The target is a DUF4262 domain-containing protein from Capnocytophaga sp. oral taxon 326.

Target sequence: MANQYINKLTSDIEKYGFGVIMVPQTDYLPSFAYTVGLWKSYKHPELITLGMPIDILHTILNTVAFEGVKKGKSIEIGKNYRGVLEKHPVQFLTVDKRNIPDYFGQAINYYQTADFPALQLIWPDDKGGIPL

Starting binder: SAERVKKIFLEFLDGLKKYVDEEDDRNFQIVAVGFANAVSTEKYKSKDPKIKKVLEEMFIIIDNYLREPEKITNEKVYEKMKSLTEEFIKLL

All structures and binding effects here are computed rather than measured, so they may be mistaken.

## Trial 1: R26→W

Binder R26, in helix 2, lies against target Y5, hydrogen-bonds to it and forms a salt bridge with target D55. Tryptophan here is expected to enhance affinity, and this becomes the working design.

W26 gives up both polar interactions but stays against Y5, while binder K43 gains a hydrogen bond to target N109. A broad aromatic face probably suits the tyrosine ring better than a flexible, charged chain does.

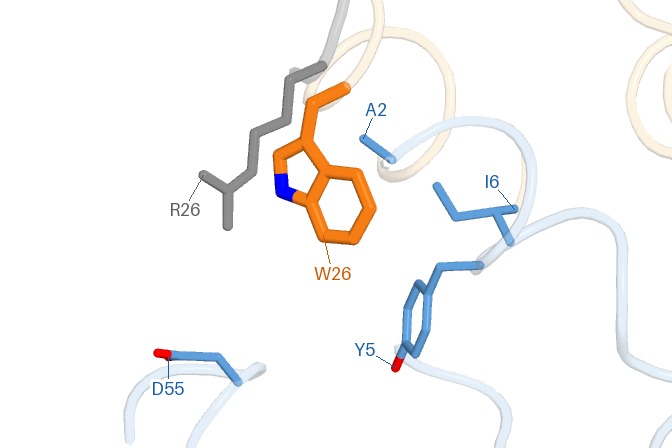
R26→W near target Y5 and D55, with the old side chain in gray, the new one in orange and target residues in blue. These views use one predicted model apiece and draw its polar contacts as dashes; the discussion ignores those that don't recur across predictions.

## Trial 2: I30→M

One turn along helix 2, binder I30 touches target P24 and I54. With methionine, the modelled interface deteriorates, so isoleucine stays.

M30 keeps P24 but trades I54 for target M22, and the bond from binder K43 to target N109 disappears. Methionine is also hydrophobic, but its unbranched chain has more freedom to lose on binding and may fill this spot less snugly.

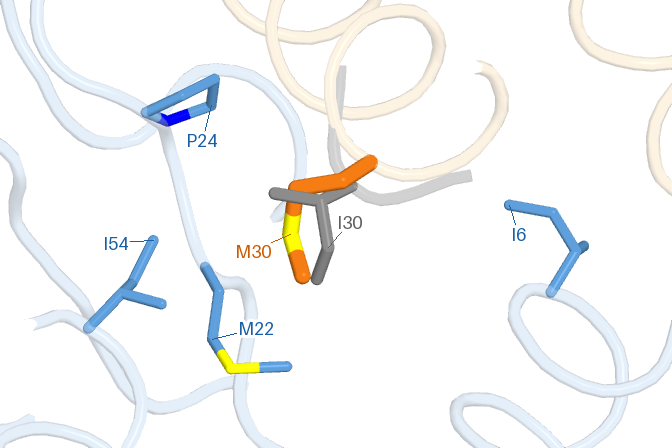
I30→M beside target M22, P24 and I54.

## Trial 3: V33→L

Binder V33, midway along helix 2, rests on I21 in a target strand and makes a backbone hydrogen bond with target Q106. Leucine is predicted to be tolerated, with no clear gain, and is not carried forward.

L33 preserves both interactions and also reaches target I6 and M22. Binder I30 picks up M22 too, but binder T41 loses its hydrogen bond to the backbone of target P101. There seems to be room for another carbon, though little reward for it.

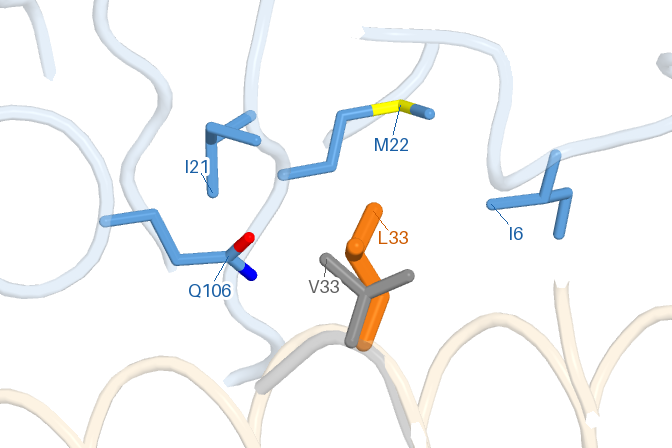
V33→L with target I6, I21, M22 and Q106.

## Trial 4: Q29→W

In the working design, Q29 of binder helix 2 leans on I6 in the target's N-terminal loop. The tryptophan variant is far less likely to bind, by the model, and is dropped.

The binder no longer has a reliable predicted placement, so there are no new contacts to interpret. One possibility is that the loop needs a slim, polar neighbour, and a rigid indole is a poor substitute in both size and chemistry.

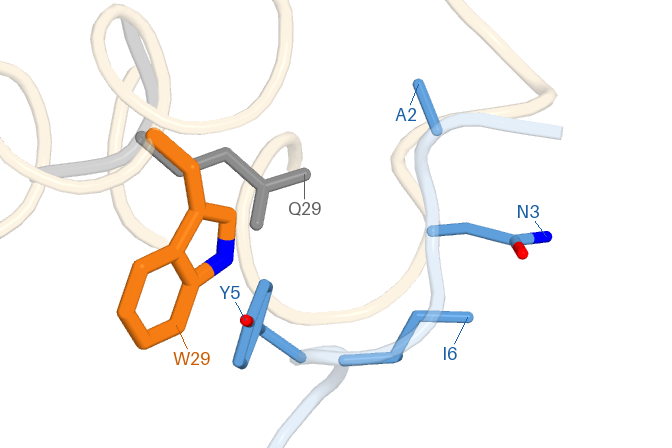
Q29→W next to target A2, N3, Y5 and I6.

## Trial 5: F12→S

Binder F12 extends from helix 1 onto P24 and T26 in a target loop. The calculation strongly disfavors serine, and F12 is retained.

S12 makes no persistent contact with the target. Aromatic rings sit well against proline, and a short hydroxyl side chain probably leaves that nonpolar surface uncovered.

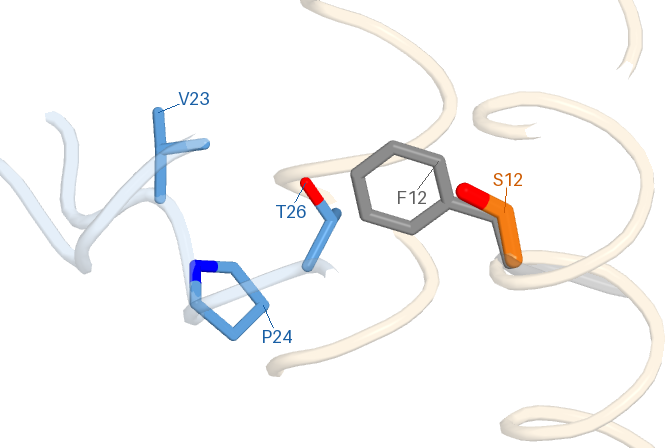
F12→S facing target V23, P24 and T26.

## Trial 6: Y44→F

Toward the end of helix 2, binder Y44 covers target P101, I108 and A114. Removing its hydroxyl leaves predicted affinity about the same, and the working design keeps tyrosine.

F44 covers the same residues, which suggests that the ring does the work. Elsewhere, binder V33 gains contact with target I6, and binder K43 loses its bond to target N109. Since that bond can go without a net penalty, its loss is a weak explanation for trial 2.

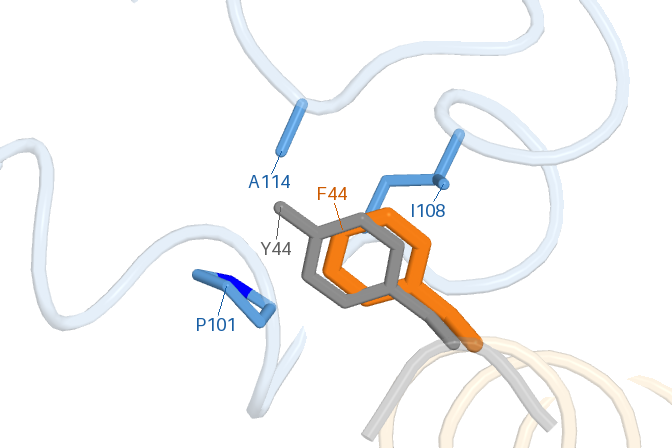
Y44→F over target P101, I108 and A114.

## Trial 7: Q29→L

Leucine offers a nonpolar side chain of similar size to binder Q29, the neighbour of target I6. The mutation is expected to reduce affinity and is set aside.

L29 touches target A2 and Y5 as well as I6. Binder V33 also reaches Y5 and binder P69 meets target N3, while the K43 bond is absent. These wider contacts don't explain the decline. As neither tryptophan nor leucine can stand in for glutamine, its polar amide may matter beside the loop's backbone.

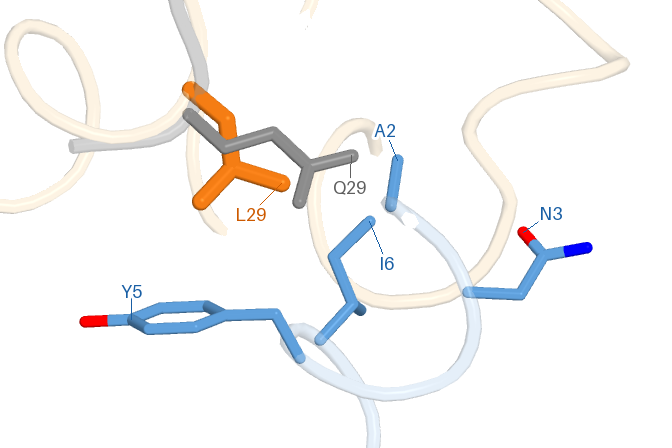
Q29→L among target A2, N3, Y5 and I6.

## Trial 8: Y44→I

This mutation puts a branched aliphatic side chain where the ring of binder Y44 spans target P101, I108 and A114. It is predicted to be severely damaging, so Y44 remains.

I44 reaches only I108, and the K43 bond is lost as well. Phenylalanine also lost that bond without harm, so the likelier cause is that P101 and A114 are left uncovered.

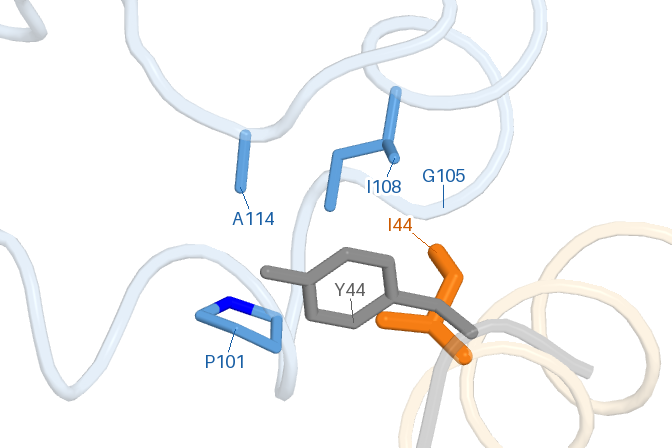
Y44→I near target P101, G105, I108 and A114.

## Trial 9: V33→W

Tryptophan adds considerable bulk at binder V33, which touches target I21 and has a backbone hydrogen bond with target Q106. The calculation disfavors it, and valine stays.

W33 keeps those interactions and also lies against Q106, but binder I30 loses touch with target I54. The site accepts leucine, so the much larger indole may exceed the available room and nudge the helix out of its preferred position.

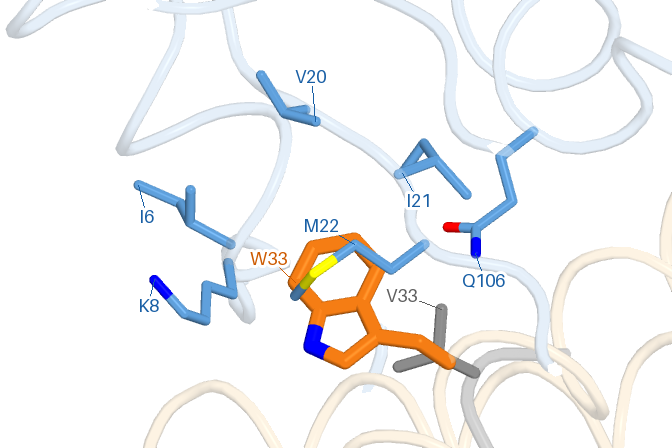
V33→W surrounded by target I6, I21, M22 and Q106.

## Trial 10: N37→S

From helix 2, binder N37 nestles against target V23, Y34 and Q106. It hydrogen-bonds to Y34 and to the backbone of target Y103, G105 and Q106. Serine is expected to reduce affinity sharply and is not adopted.

The model cannot settle on a dependable arrangement of the two proteins. Asparagine's amide can donate and accept hydrogen bonds in several directions at once, and serine is probably too short and too limited to sustain that network.

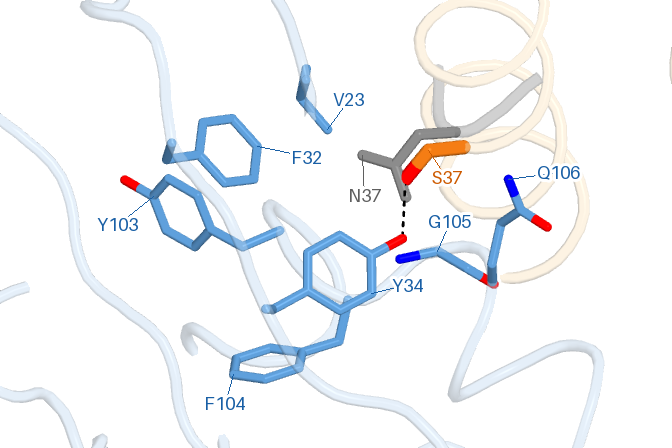
N37→S with target V23, Y34, Y103, G105 and Q106.

## Trial 11: Y44→V

Valine is a small, β-branched replacement for binder Y44 on the target's P101, I108 and A114 patch. The modelled interface deteriorates greatly, leaving the working design unchanged.

Like isoleucine, V44 holds on to I108 alone, and the K43 bond is again missing. Being hydrophobic is evidently not enough here. The patch appears to need the reach and flat face of a ring.

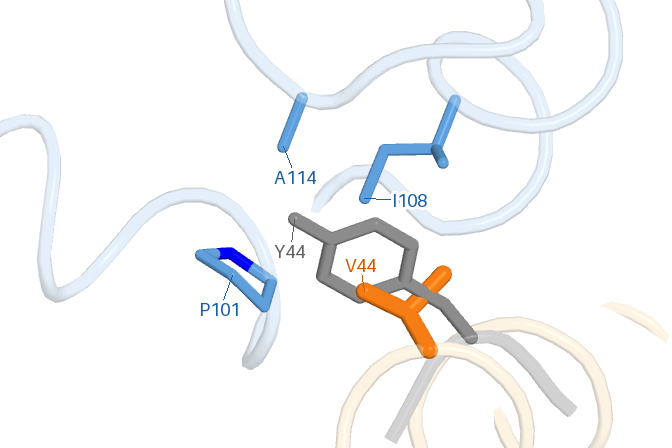
Y44→V opposite target P101, I108 and A114.

## Trial 12: R4→M

Near the start of helix 1, binder R4 lies along target Y28. By the model, the methionine variant is about equally likely to bind, so arginine is kept.

M4 lies along Y28 too. Binder P69 gains contact with target Y5, and the K43 bond drops out. The tyrosine seems content with a long side chain, whether or not it carries a charge.

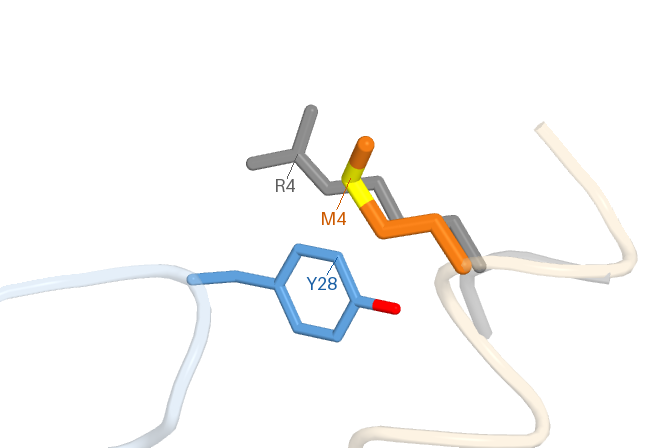
R4→M alongside target Y28.

## Trial 13: T41→I

Binder T41, a turn past N37, touches target D102 and hydrogen-bonds to the backbone of target P101. Isoleucine is predicted to be highly advantageous and joins W26 in the working design.

I41 cannot make that hydrogen bond, but it keeps D102 and extends to target Y103 and G105. It retains threonine's β-branching while adding nonpolar surface, and glycine's lack of a side chain allows a close approach. A snug fit against this short target helix is probably worth more than the hydroxyl was.

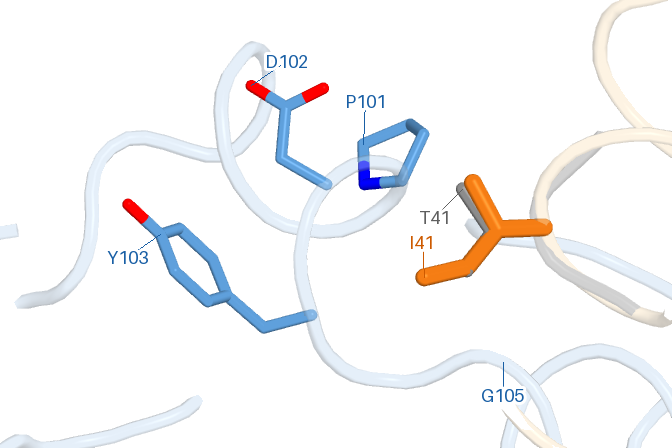
T41→I against target P101, D102, Y103 and G105.

## Trial 14: Y44→F

Phenylalanine again replaces binder Y44, which still covers target P101, I108 and A114, now with I41 one turn away. The calculation neither favors nor disfavors the mutation, and tyrosine stays.

F44 reproduces the tyrosine's contacts. The hydroxyl thus looks dispensable with either threonine or isoleucine at position 41.

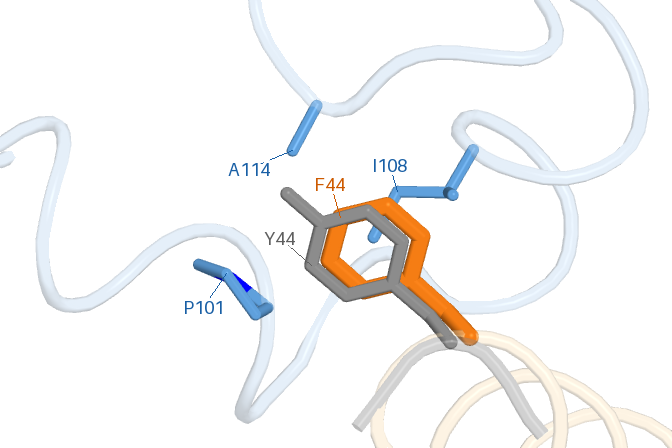
Y44→F in the design carrying I41, with target P101, I108 and A114.

## Trial 15: R67→D

Binder R67, at the end of helix 3, touches N7 in the target's N-terminal loop. With the charge reversed, the modelled interface improves, and D67 enters the working design.

D67 sits against target K8 instead. Helix 2 also engages the loop more closely: binder D25 touches target A2 and hydrogen-bonds to the N3 backbone, and binder Q29 bonds to the Y5 backbone. A negative charge plausibly suits the lysine better and helps the loop settle, although D67 itself shows no salt bridge.

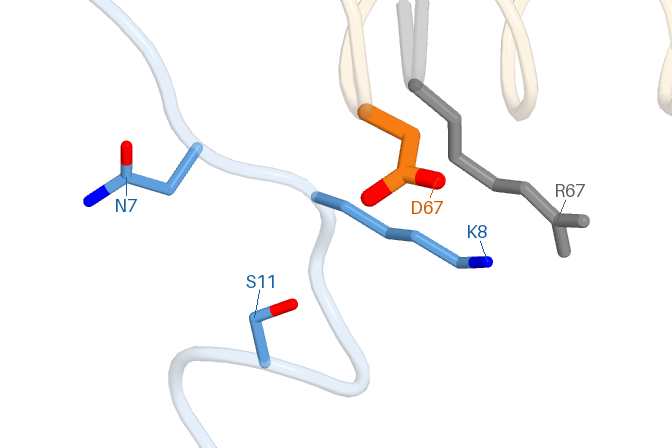
R67→D near target N7, K8 and S11.

## Trial 16: W26→G

Glycine removes the side chain of binder W26, which rests on target Y5. This variant is less likely to bind, by the model, so tryptophan is retained.

G26 has no lasting contact with the target, and neighbouring D25 loses its hold on target A2, N3 and Y5. New contacts from binder I30 to target I54 and binder S40 to target N109 do not compensate. The indole probably helps position the loop, and glycine may also loosen the helix.

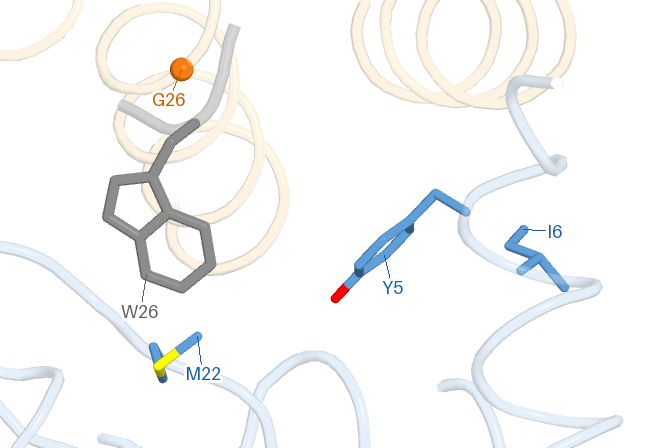
W26→G by target Y5, I6 and M22.

## Trial 17: D25→E

Early in helix 2, binder D25 touches target A2 and Y5 and hydrogen-bonds to the backbone of target N3. Lengthening it to glutamate has little effect on predicted affinity, and aspartate stays.

E25 keeps only Y5, while binder L66 gains contact with target I6. The A2 and N3 interactions therefore look replaceable, which suggests that the cost in trial 16 comes mainly from losing the tryptophan itself.

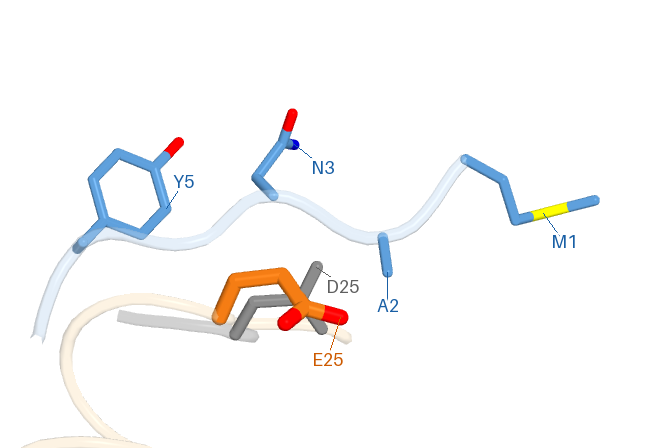
D25→E with target M1, A2, N3 and Y5.

## Trial 18: I30→L

Binder I30 now touches target I6, M22 and P24. Its isomer leucine is predicted to be tolerated but brings no advantage, so the working design stands.

L30 keeps M22 and P24 and exchanges I6 for target I54. Either branched side chain seems to fit this hydrophobic patch, whereas methionine, tested in an earlier working design, did less well.

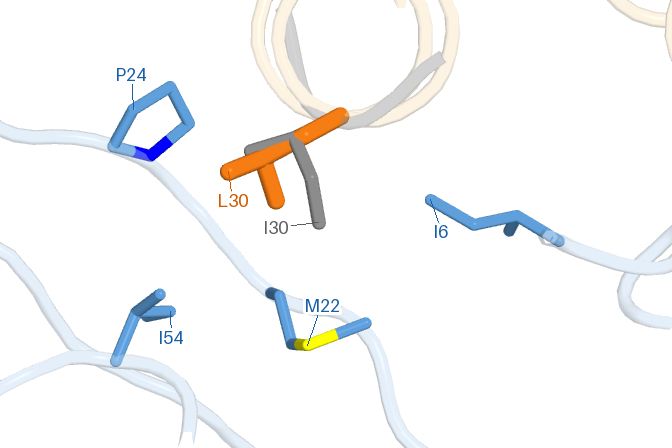
I30→L among target I6, M22, P24 and I54.

## Trial 19: D67→F

Here an aromatic ring replaces the carboxylate of binder D67, next to target K8. The mutation is expected to reduce affinity, and D67 is kept.

F67 leaves K8 for target N7, touching it and making a backbone hydrogen bond. Binder D25 loses its contacts with target A2, N3 and Y5. Both arginine and phenylalanine end up at N7 and fare worse than aspartate, consistent with a preference for a short acidic residue near K8.

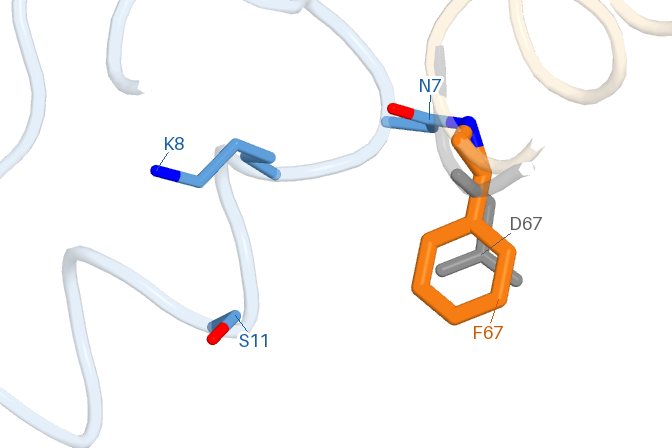
D67→F beside target N7, K8 and S11.

## What the target wants from a binder

The best design overall carries R26→W/T41→I/R67→D. It is predicted to bind far better than the starting binder, and its interface is modelled with confidence.

Final binder: SAERVKKIFLEFLDGLKKYVDEEDDWNFQIVAVGFANAVSIEKYKSKDPKIKKVLEEMFIIIDNYLDEPEKITNEKVYEKMKSLTEEFIKLL

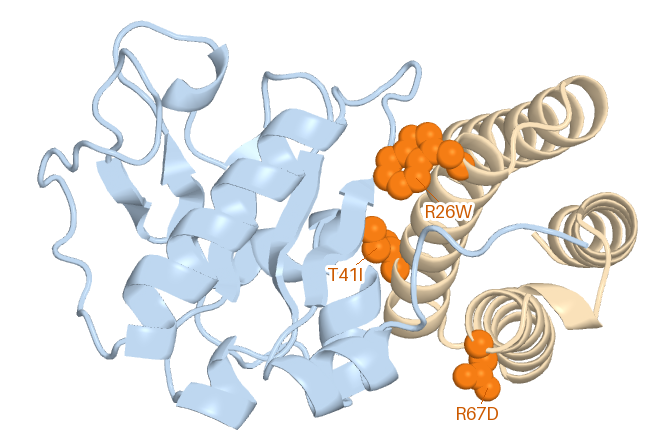
The whole final complex, with the target in pale blue, the binder in pale orange and the side chains changed by R26→W/T41→I/R67→D as orange spheres.

Binder helix 2 carries most of the interface. The predictions favor asparagine at 37 for its hydrogen bonds to target Y34 and the Y103, G105 and Q106 backbone, isoleucine at 41 against target Y103 and G105, and tyrosine or phenylalanine at 44 across target P101, I108 and A114. The hydrophobic patch around target I21, M22 and P24 suits isoleucine or leucine at binder 30 and valine or leucine at 33. From helix 1, F12 should keep covering target P24 and T26.

Along the target's N-terminal loop, the calculation prefers tryptophan at binder 26 against Y5 and aspartate at 67 near K8. It also prefers glutamine at 29, which in the final model hydrogen-bonds to the backbone of target N3, Y5 and I6. Binder positions 4 and 25 accept the substitutions tried.

The predictions argue against shrinking binder residues 12, 26, 37 or 44, making 29 hydrophobic, placing methionine at 30, or putting a large side chain at 33 or 67. Throughout, they favor side chains that match the local shape and polarity over those that merely touch more of the target.